# Mutations in a nanobody directed at a DUF2384 protein

The target was a DUF2384 domain-containing protein from Actinomycetes.

Target sequence: MARSRQATENVRRALERDHGLLTEAEADALLGDQPRAGLVGVLRDGELRYPGFQCAGAGILSVMAPLLELARANGWDDSNVALWLFSPITSFGGSDRPMDHLDDAKALLAVAKDSFEAEW

Starting nanobody, numbered sequentially: QVQLQESGGGLVQAGGSLRLSCAASGSISTPISAGWYRQAPGKQRELLASILNKKVIEYADSVKDRFTISRDNAKNTVYLQINSLKPEDTAVYYCNSLYKSDDGSLKPYWGQGTQVTVSS

The two are predicted to dock like this:
């Protein structure tokens, strides 16, 4: 609990610093009626925010919807997905993070499937 | 405070090319993402191309392989090269950019648009 909460807070701070956060009102203004199910949310002081790494202009980066569908099908909540995106993983050569591969949807989703479906 | 101004539109024959520019003024930072959209009369605004974090580029299927997004950070300008133009490409073309503020908030801006008219 405490380790997971601290790791989640560290990721939220890094996302805010590097990519910015949208409030709910800002997301409504930018994205309109686009489904929020395609966005990773993080909590800042108990309020939902949306990091900017997933916002491509006034749209949602296309890999996000299938990524989050896969995560949710495997019991991964947004905080787990954010942590996974930000954490180096050996499947990408040992030092790259999944979020460094947002330009390669096929590879990202394949690694996500291995990660989210693994029990170990 | 940030203003976006599109330019480079005009009348062009089918098969021709144009280079659209979206120049930003009033900003001292590079946007975290930028996108190009178009809207023909009576139609919904359509995402054409986006670039996120200098790296993640996406194109709509309708313009894939004909349009290229790029940016020049020194000039605070985002470009859309539009090739092999068809009459169906006739529309007002808009740019959008998303900026991160020092406090971690995200602020979107839209240009006023530039007309592209493709004659047969």
């Amino acid at each position: 609990m405490a380790r997971s909460r601290q790791a989640t807070e560290n990721v939220r701070r890094a996302l805010e610093r590097d990519h910015g956060l949208l409030t709910e009102a800002e997301a409504d203004a930018l994205l309109g009626d686009q489904p929020r199910a395609g966005l990773v949310g993080v909590l800042r002081d108990g309020e939902l925010r949306y990091p900017g790494f997933q916002c491509a202009g006034a749209g949602i980066l296309s890999v996000m919807a299938p990524l989050l569908e896969l995560a949710r099908a495997n019991g991964w909540d947004d905080s787990n997905v954010a942590l996974w995106l930000f954490s180096p993983i050996t499947s990408f050569g040992g030092s790259d993070r999944p979020m460094d591969h947002l330009d390669d949807a096929k590879a990202l989703l394949a690694v996500a499937k291995d990660s989210f479906e693994a029990e170990w | 405070q940030v203003q976006l101004q599109e330019s480079g539109g005009g009348l062009v024959q089918a098969g021709g090319s144009l280079r659209l520019s979206c120049a930003a003024s009033g900003s001292i930072s590079t946007p975290i993402s930028a996108g190009w959209y178009r809207q023909a009369p009576g139609k919904q605004r359509e995402l054409l191309a986006s670039i996120l974090n200098k790296k993640v580029i996406e194109y709509a299927d309708s313009v894939k392989d004909r349009f290229t997004i790029s940016r020049d950070n020194a000039k605070n300008t985002v470009y859309l090269q539009i090739n092999s133009l068809k009459p169906e490409d006739t529309a007002v073309y808009y740019c959008n950019s998303l900026y991160k503020s020092d406090d971690g908030s995200l602020k979107p801006y839209w240009g006023q648009g530039t007309q592209v008219t493709v004659s047969s």

All structures and binding effects described here were computed, not measured in a laboratory.

## Leucine 52 to threonine, asparagine 53 to serine, serine 105 to threonine

Given these mutations, predicted binding rose, and the mutant became the working design. In CDR2, Thr52 gave up leucine's packing on target Phe53 and Leu61, and Ser53 made no steady contact. In CDR3, Thr105 gained packing on target Glu26, while elsewhere binder Ile32 reached target His19 and binder Leu98 reached target Cys55. No single mutation could be credited.

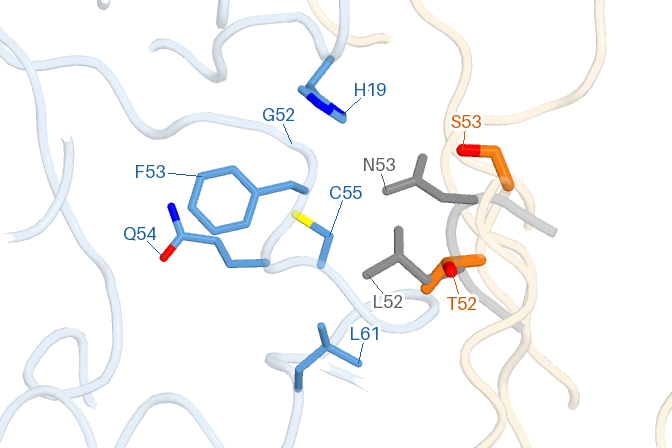
Leucine 52 to threonine and asparagine 53 to serine near target His19, Phe53 and Leu61, with old side chains gray, new ones orange and target residues blue. In every panel, a dashed line is a polar contact in that particular model; the description keeps to bonds found in a majority of the models.

## Serine 33 to asparagine, glycine 35 to lysine, glycine 104 to tyrosine

This combination was predicted to bind much worse, and no reliable complex emerged. In CDR1, Ser33 had hydrogen-bonded to the backbone of target Gly57, and Gly35 had grazed that residue, possibly leaving little room for lysine. CDR3 Gly104 had paired its backbone with target Leu21.

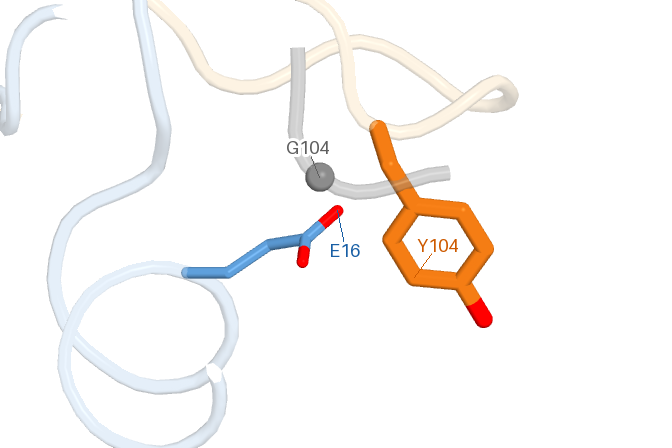
Glycine 104 to tyrosine near target Glu16, overlaid on the earlier pose.

## Glycine 35 to histidine, glutamate 58 to leucine, aspartate 103 to tyrosine

Under these mutations, predicted affinity fell sharply, leaving the pose uncertain. CDR2 Glu58 had hydrogen-bonded to the side chain and backbone of target Ser62, which a leucine side chain cannot do. Histidine may also have crowded target Gly57. CDR3 Asp103 had only brushed target Glu16.

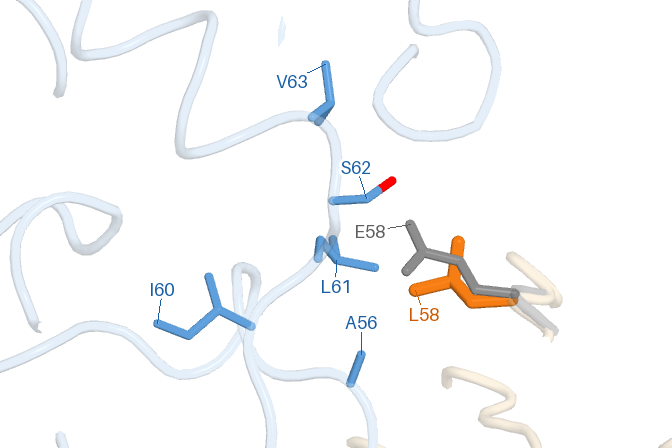
Glutamate 58 to leucine near target Leu61 and Ser62, overlaid on the earlier pose.

## Leucine 98 to lysine

Given this lone CDR3 mutation, modelled binding dropped steeply, with no dependable pose. Leu98 had packed against target Leu30 and Cys55. Placing a charge against that nonpolar patch was probably costly.

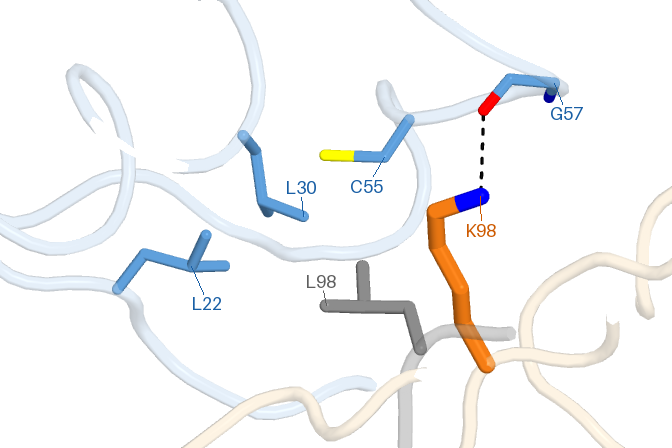
Leucine 98 to lysine near target Leu30 and Cys55.

## Valine 56 to arginine, glutamate 58 to methionine, asparagine 96 to methionine

The predicted result was far weaker binding, and the binder could not be placed with confidence. CDR2 Val56 had rested on target Leu61, Leu102 and Asp103, a partly hydrophobic site that may not suit arginine. Met58 could not replace glutamate's hydrogen bonds to target Ser62, and Met96 lengthened a CDR3 side chain already against target Gly57.

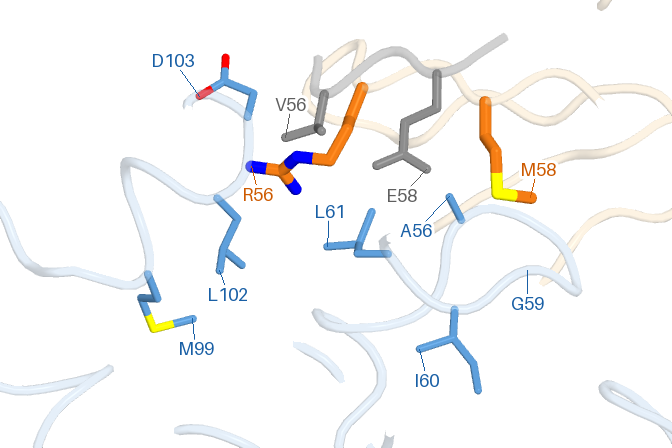
Valine 56 to arginine and glutamate 58 to methionine near target Leu61, Leu102 and Asp103.

## Serine 33 to glycine, lysine 100 to leucine, leucine 106 to proline

With these mutations, computed affinity went down greatly, and no credible pose remained. They removed the side chains through which Ser33 and CDR3 Lys100 had hydrogen-bonded to the backbones of target Gly57 and Arg17, respectively. Leu106 had packed along target Gly20, Leu21 and Leu22, where proline may have distorted CDR3.

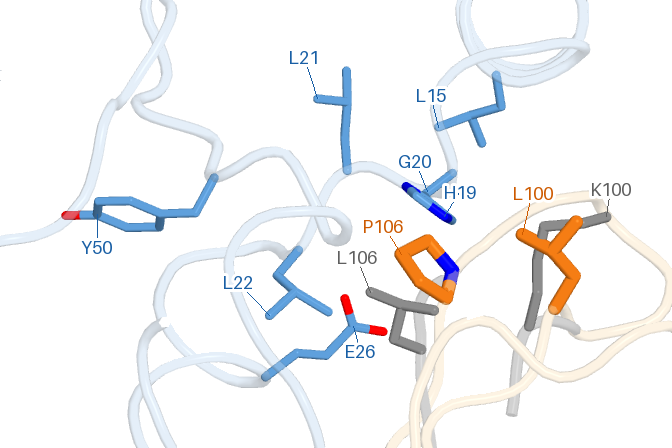
Lysine 100 to leucine and leucine 106 to proline near target Gly20, Leu21 and Leu22.

## Lysine 54 to leucine

Given this CDR2 mutation, predicted binding improved, and the mutant became the working design. Lys54 had sat near the like charge of target Arg97, whereas Leu54 packed on target His19 and Phe53. The gain probably reflected both relief of repulsion and nonpolar contact with the two rings.

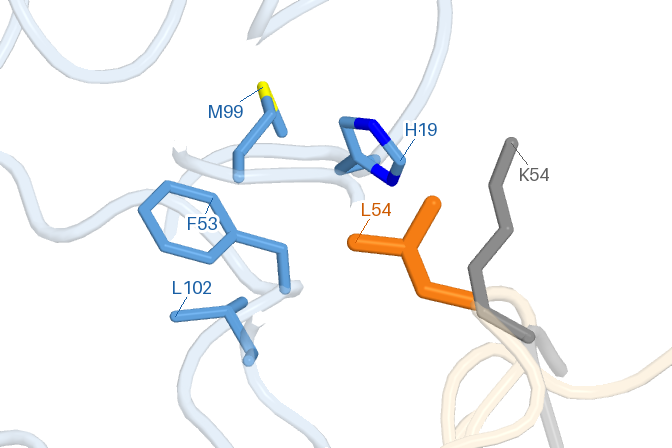
Lysine 54 to leucine near target His19, Phe53 and Met99.

## Serine 33 to leucine, serine 50 to asparagine, threonine 52 to tryptophan

Much poorer binding was predicted for this mutant, whose pose was unresolved. Ser33 had bonded to target Gly57, CDR2 Ser50 had packed on target Ala56, and Thr52 had grazed target Cys55 and Leu61. Enlarging all three may have overfilled the space beside this target loop.

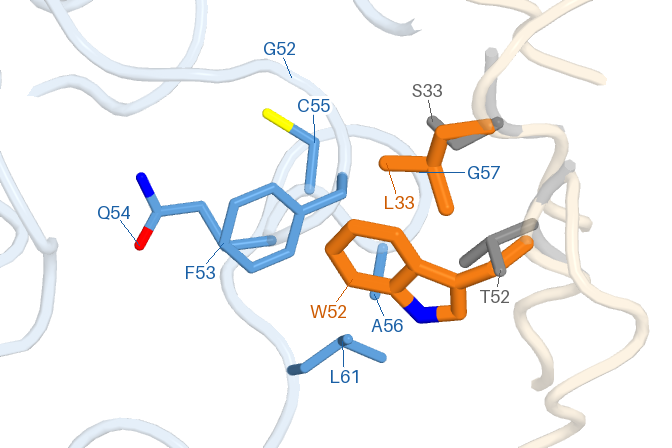
Serine 33 to leucine and threonine 52 to tryptophan near target Cys55, Ala56 and Gly57, overlaid on the earlier pose.

## Serine 53 to glutamate, glutamate 58 to proline, proline 108 to isoleucine

Under these mutations, expected affinity declined markedly, with no trustworthy complex. Ser53 had lightly touched target His19, and CDR3 Pro108 had packed on target Leu30. Proline at binder position 58 could not reproduce the hydrogen bonds to target Ser62, one plausible cause.

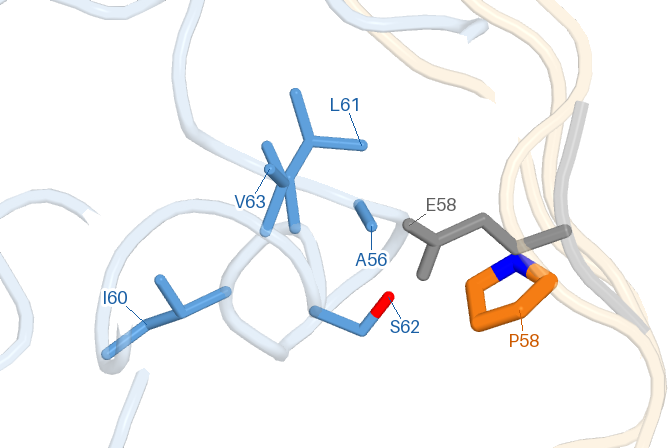
Glutamate 58 to proline near target Leu61 and Ser62, overlaid on the earlier pose.

## Isoleucine 32 to tryptophan, lysine 100 to arginine, glycine 104 to tryptophan

Given these mutations, predicted binding stayed about level, and they were not retained. In CDR1, Trp32 lost isoleucine's packing on target His19 and Gly52. Arg100 hydrogen-bonded to the backbone of target Arg17, while Trp104 kept the backbone pairing with target Leu21 and added packing on target Glu16 and Arg17. Gains and losses apparently cancelled.

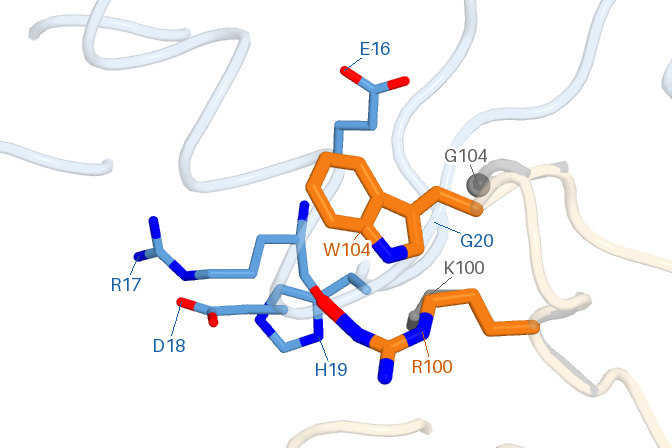
Lysine 100 to arginine and glycine 104 to tryptophan near target Glu16, Arg17 and Gly20.

## Asparagine 96 to isoleucine, tyrosine 99 to leucine, proline 108 to serine

These CDR3 mutations were predicted to strengthen binding, and all entered the working design. Ile96 packed on target Gly57 and Ala58, where asparagine had packed only on the glycine, suggesting a better nonpolar fit. Binder position 99 made no steady contact before or after, and Ser108 loosened the contact with target Leu30. Elsewhere, binder Ser53 gained a hydrogen bond to target His19 and binder Leu54 reached target Met99, although binder Ser33 lost its bond to target Gly57. The individual contributions were not separated.

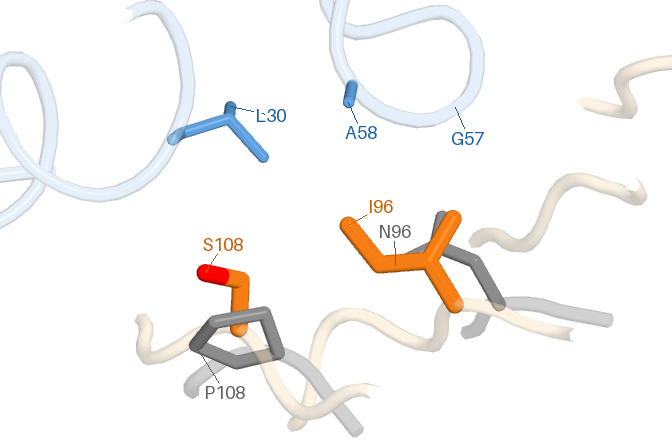
Asparagine 96 to isoleucine and proline 108 to serine near target Leu30, Gly57 and Ala58.

## Leucine 54 to threonine, aspartate 103 to asparagine, leucine 106 to valine

Under these mutations, predicted affinity held roughly steady, and the working design stood. Thr54 only skimmed target His19, Phe53 and Met99, and Asn103, like aspartate, brushed target Glu16. Val106 preserved both the packing on target Gly20 to Leu22 and the backbone pairing with target Leu21. New hydrogen bonds from binder Ser33 to target Cys55 and Gly57 may have offset the looser packing.

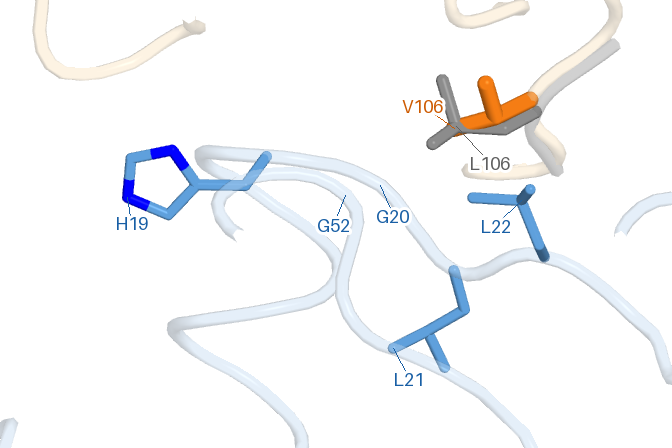
Leucine 106 to valine near target Gly20, Leu21 and Leu22.

## Glycine 35 to arginine, isoleucine 96 to leucine, serine 108 to arginine

Given this set, modelled binding dropped heavily, and no convincing pose was found. Gly35 and Ile96 had both faced target Gly57, so the long arginine or the differently branched leucine may have disturbed a close fit. Ser108 had lain only loosely against target Glu26 and Leu30.

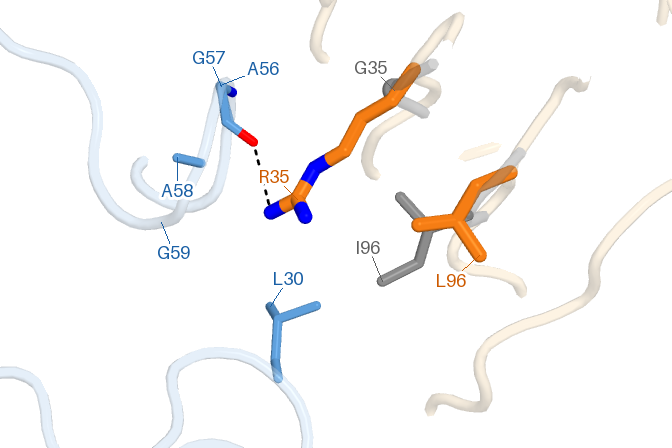
Glycine 35 to arginine and isoleucine 96 to leucine near target Ala56, Gly57 and Ala58.

## Isoleucine 96 to alanine, lysine 107 to aspartate, serine 108 to threonine

This CDR3 mutant was expected to bind far worse. Ala96 lost isoleucine's packing on target Gly57 and Ala58, apparently being too short. Asp107 lost lysine's contact with target Glu26, whose negative charge may have repelled it, and Thr108 remained marginal. Binder Leu98 and Lys100 also disengaged from target Leu30 and Arg17, respectively.

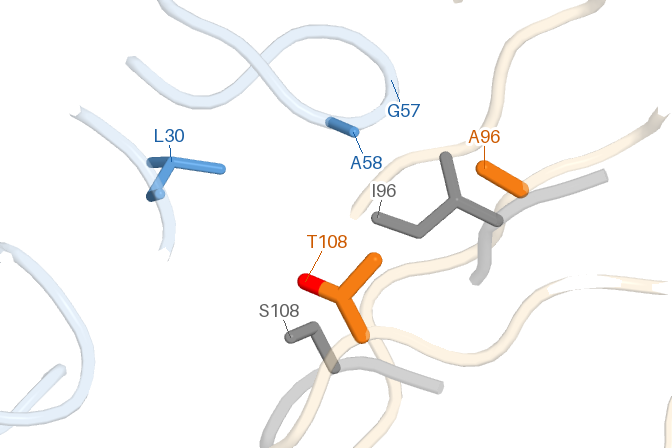
Isoleucine 96 to alanine and serine 108 to threonine near target Leu30, Gly57 and Ala58.

## Serine 33 to asparagine, serine 50 to tryptophan, leucine 54 to valine

Under these mutations, computed affinity went down substantially. Asn33 gained hydrogen bonds to the backbones of target Gly52 and Cys55, Trp50 spread from target Ala56 as far as Leu61, and Val54 kept target Phe53 but traded His19 and Met99 for Leu102. However, binder Tyr37, Thr52 and Ile96 lost packing on target Ala58, Ala56 and Gly57, respectively. The added bulk may have displaced that loop from its seat.

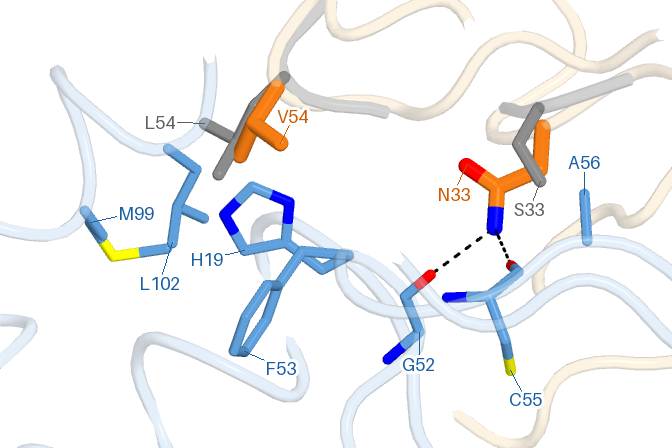
Serine 33 to asparagine and leucine 54 to valine near target Gly52, Phe53 and Cys55.

## Serine 53 to asparagine

Given this return to the starting residue, predicted binding was essentially level, and serine was kept. Asn53 retained the hydrogen bond to target His19 and added one to the backbone of target Asp18, but binder Leu54 lost its packing on target Phe53. Either small polar residue appeared adequate.

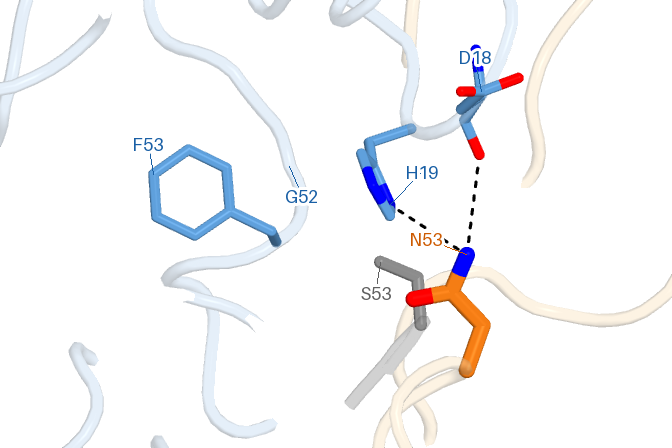
Serine 53 to asparagine near target Asp18 and His19.

## Serine 50 to lysine, leucine 54 to lysine, leucine 98 to phenylalanine

The computed outcome was much weaker binding, with the pose in doubt. Lysines replaced residues that had packed on target Ala56 and on target His19, Phe53 and Met99, and Lys54 may have restored the repulsion from target Arg97. Phe98, although nonpolar, may have been too bulky beside target Leu30 and Cys55.

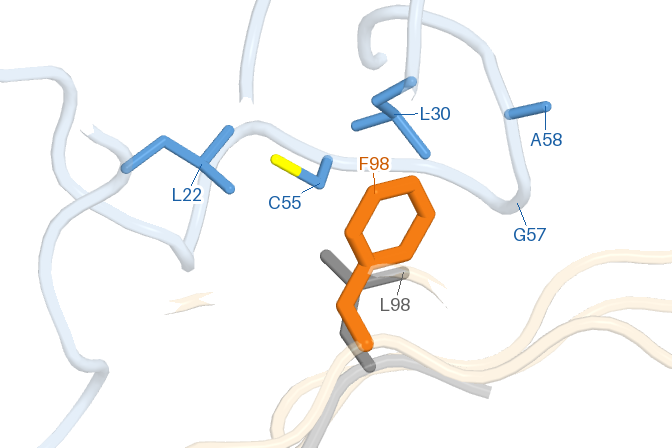
Leucine 98 to phenylalanine near target Leu30 and Cys55, overlaid on the earlier pose.

## The resulting design

The best design carried Thr52, Ser53, Leu54, Ile96, Leu99, Thr105 and Ser108. It was predicted to bind far better than the starting nanobody, with a confidently modelled interface.

Final sequence: QVQLQESGGGLVQAGGSLRLSCAASGSISTPISAGWYRQAPGKQRELLASITSLKVIEYADSVKDRFTISRDNAKNTVYLQINSLKPEDTAVYYCISLLKSDDGTLKSYWGQGTQVTVSS

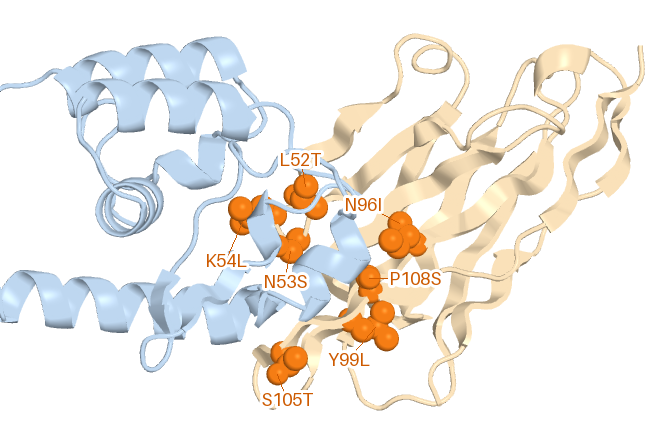
The whole complex, with the target pale blue, the binder pale orange and side chains differing from the start as orange spheres.

## What the predictions favored

The predictions favored a close fit around the target loop from Cys55 to Ala58, supplied by small binder residues at 33, 35, 50 and 52, by Ile96, and by framework Tyr37 and Trp110. Moderately sized hydrophobic side chains suited the neighboring patches: binder Leu54 on target His19, Phe53 and Met99, binder Val56 on target Leu61 and Leu102, and binder Leu98 on target Leu30 and Cys55. Along the target strand at Leu21, either leucine or valine served at binder position 106, with backbone pairing from binder positions 104 and 106.

The favored polar contacts were binder Glu58 with target Ser62, serine or asparagine at binder position 53 with target His19, lysine or arginine at binder position 100 with the target Arg17 backbone, and binder Lys107 beside target Glu26.

The clearest residues to avoid were lysines at binder positions 54 and 98, each tested in isolation. Every mutant that enlarged binder Gly35 or Ser50, or replaced binder Glu58, also fared far worse in the predictions, although those mutations always came with others.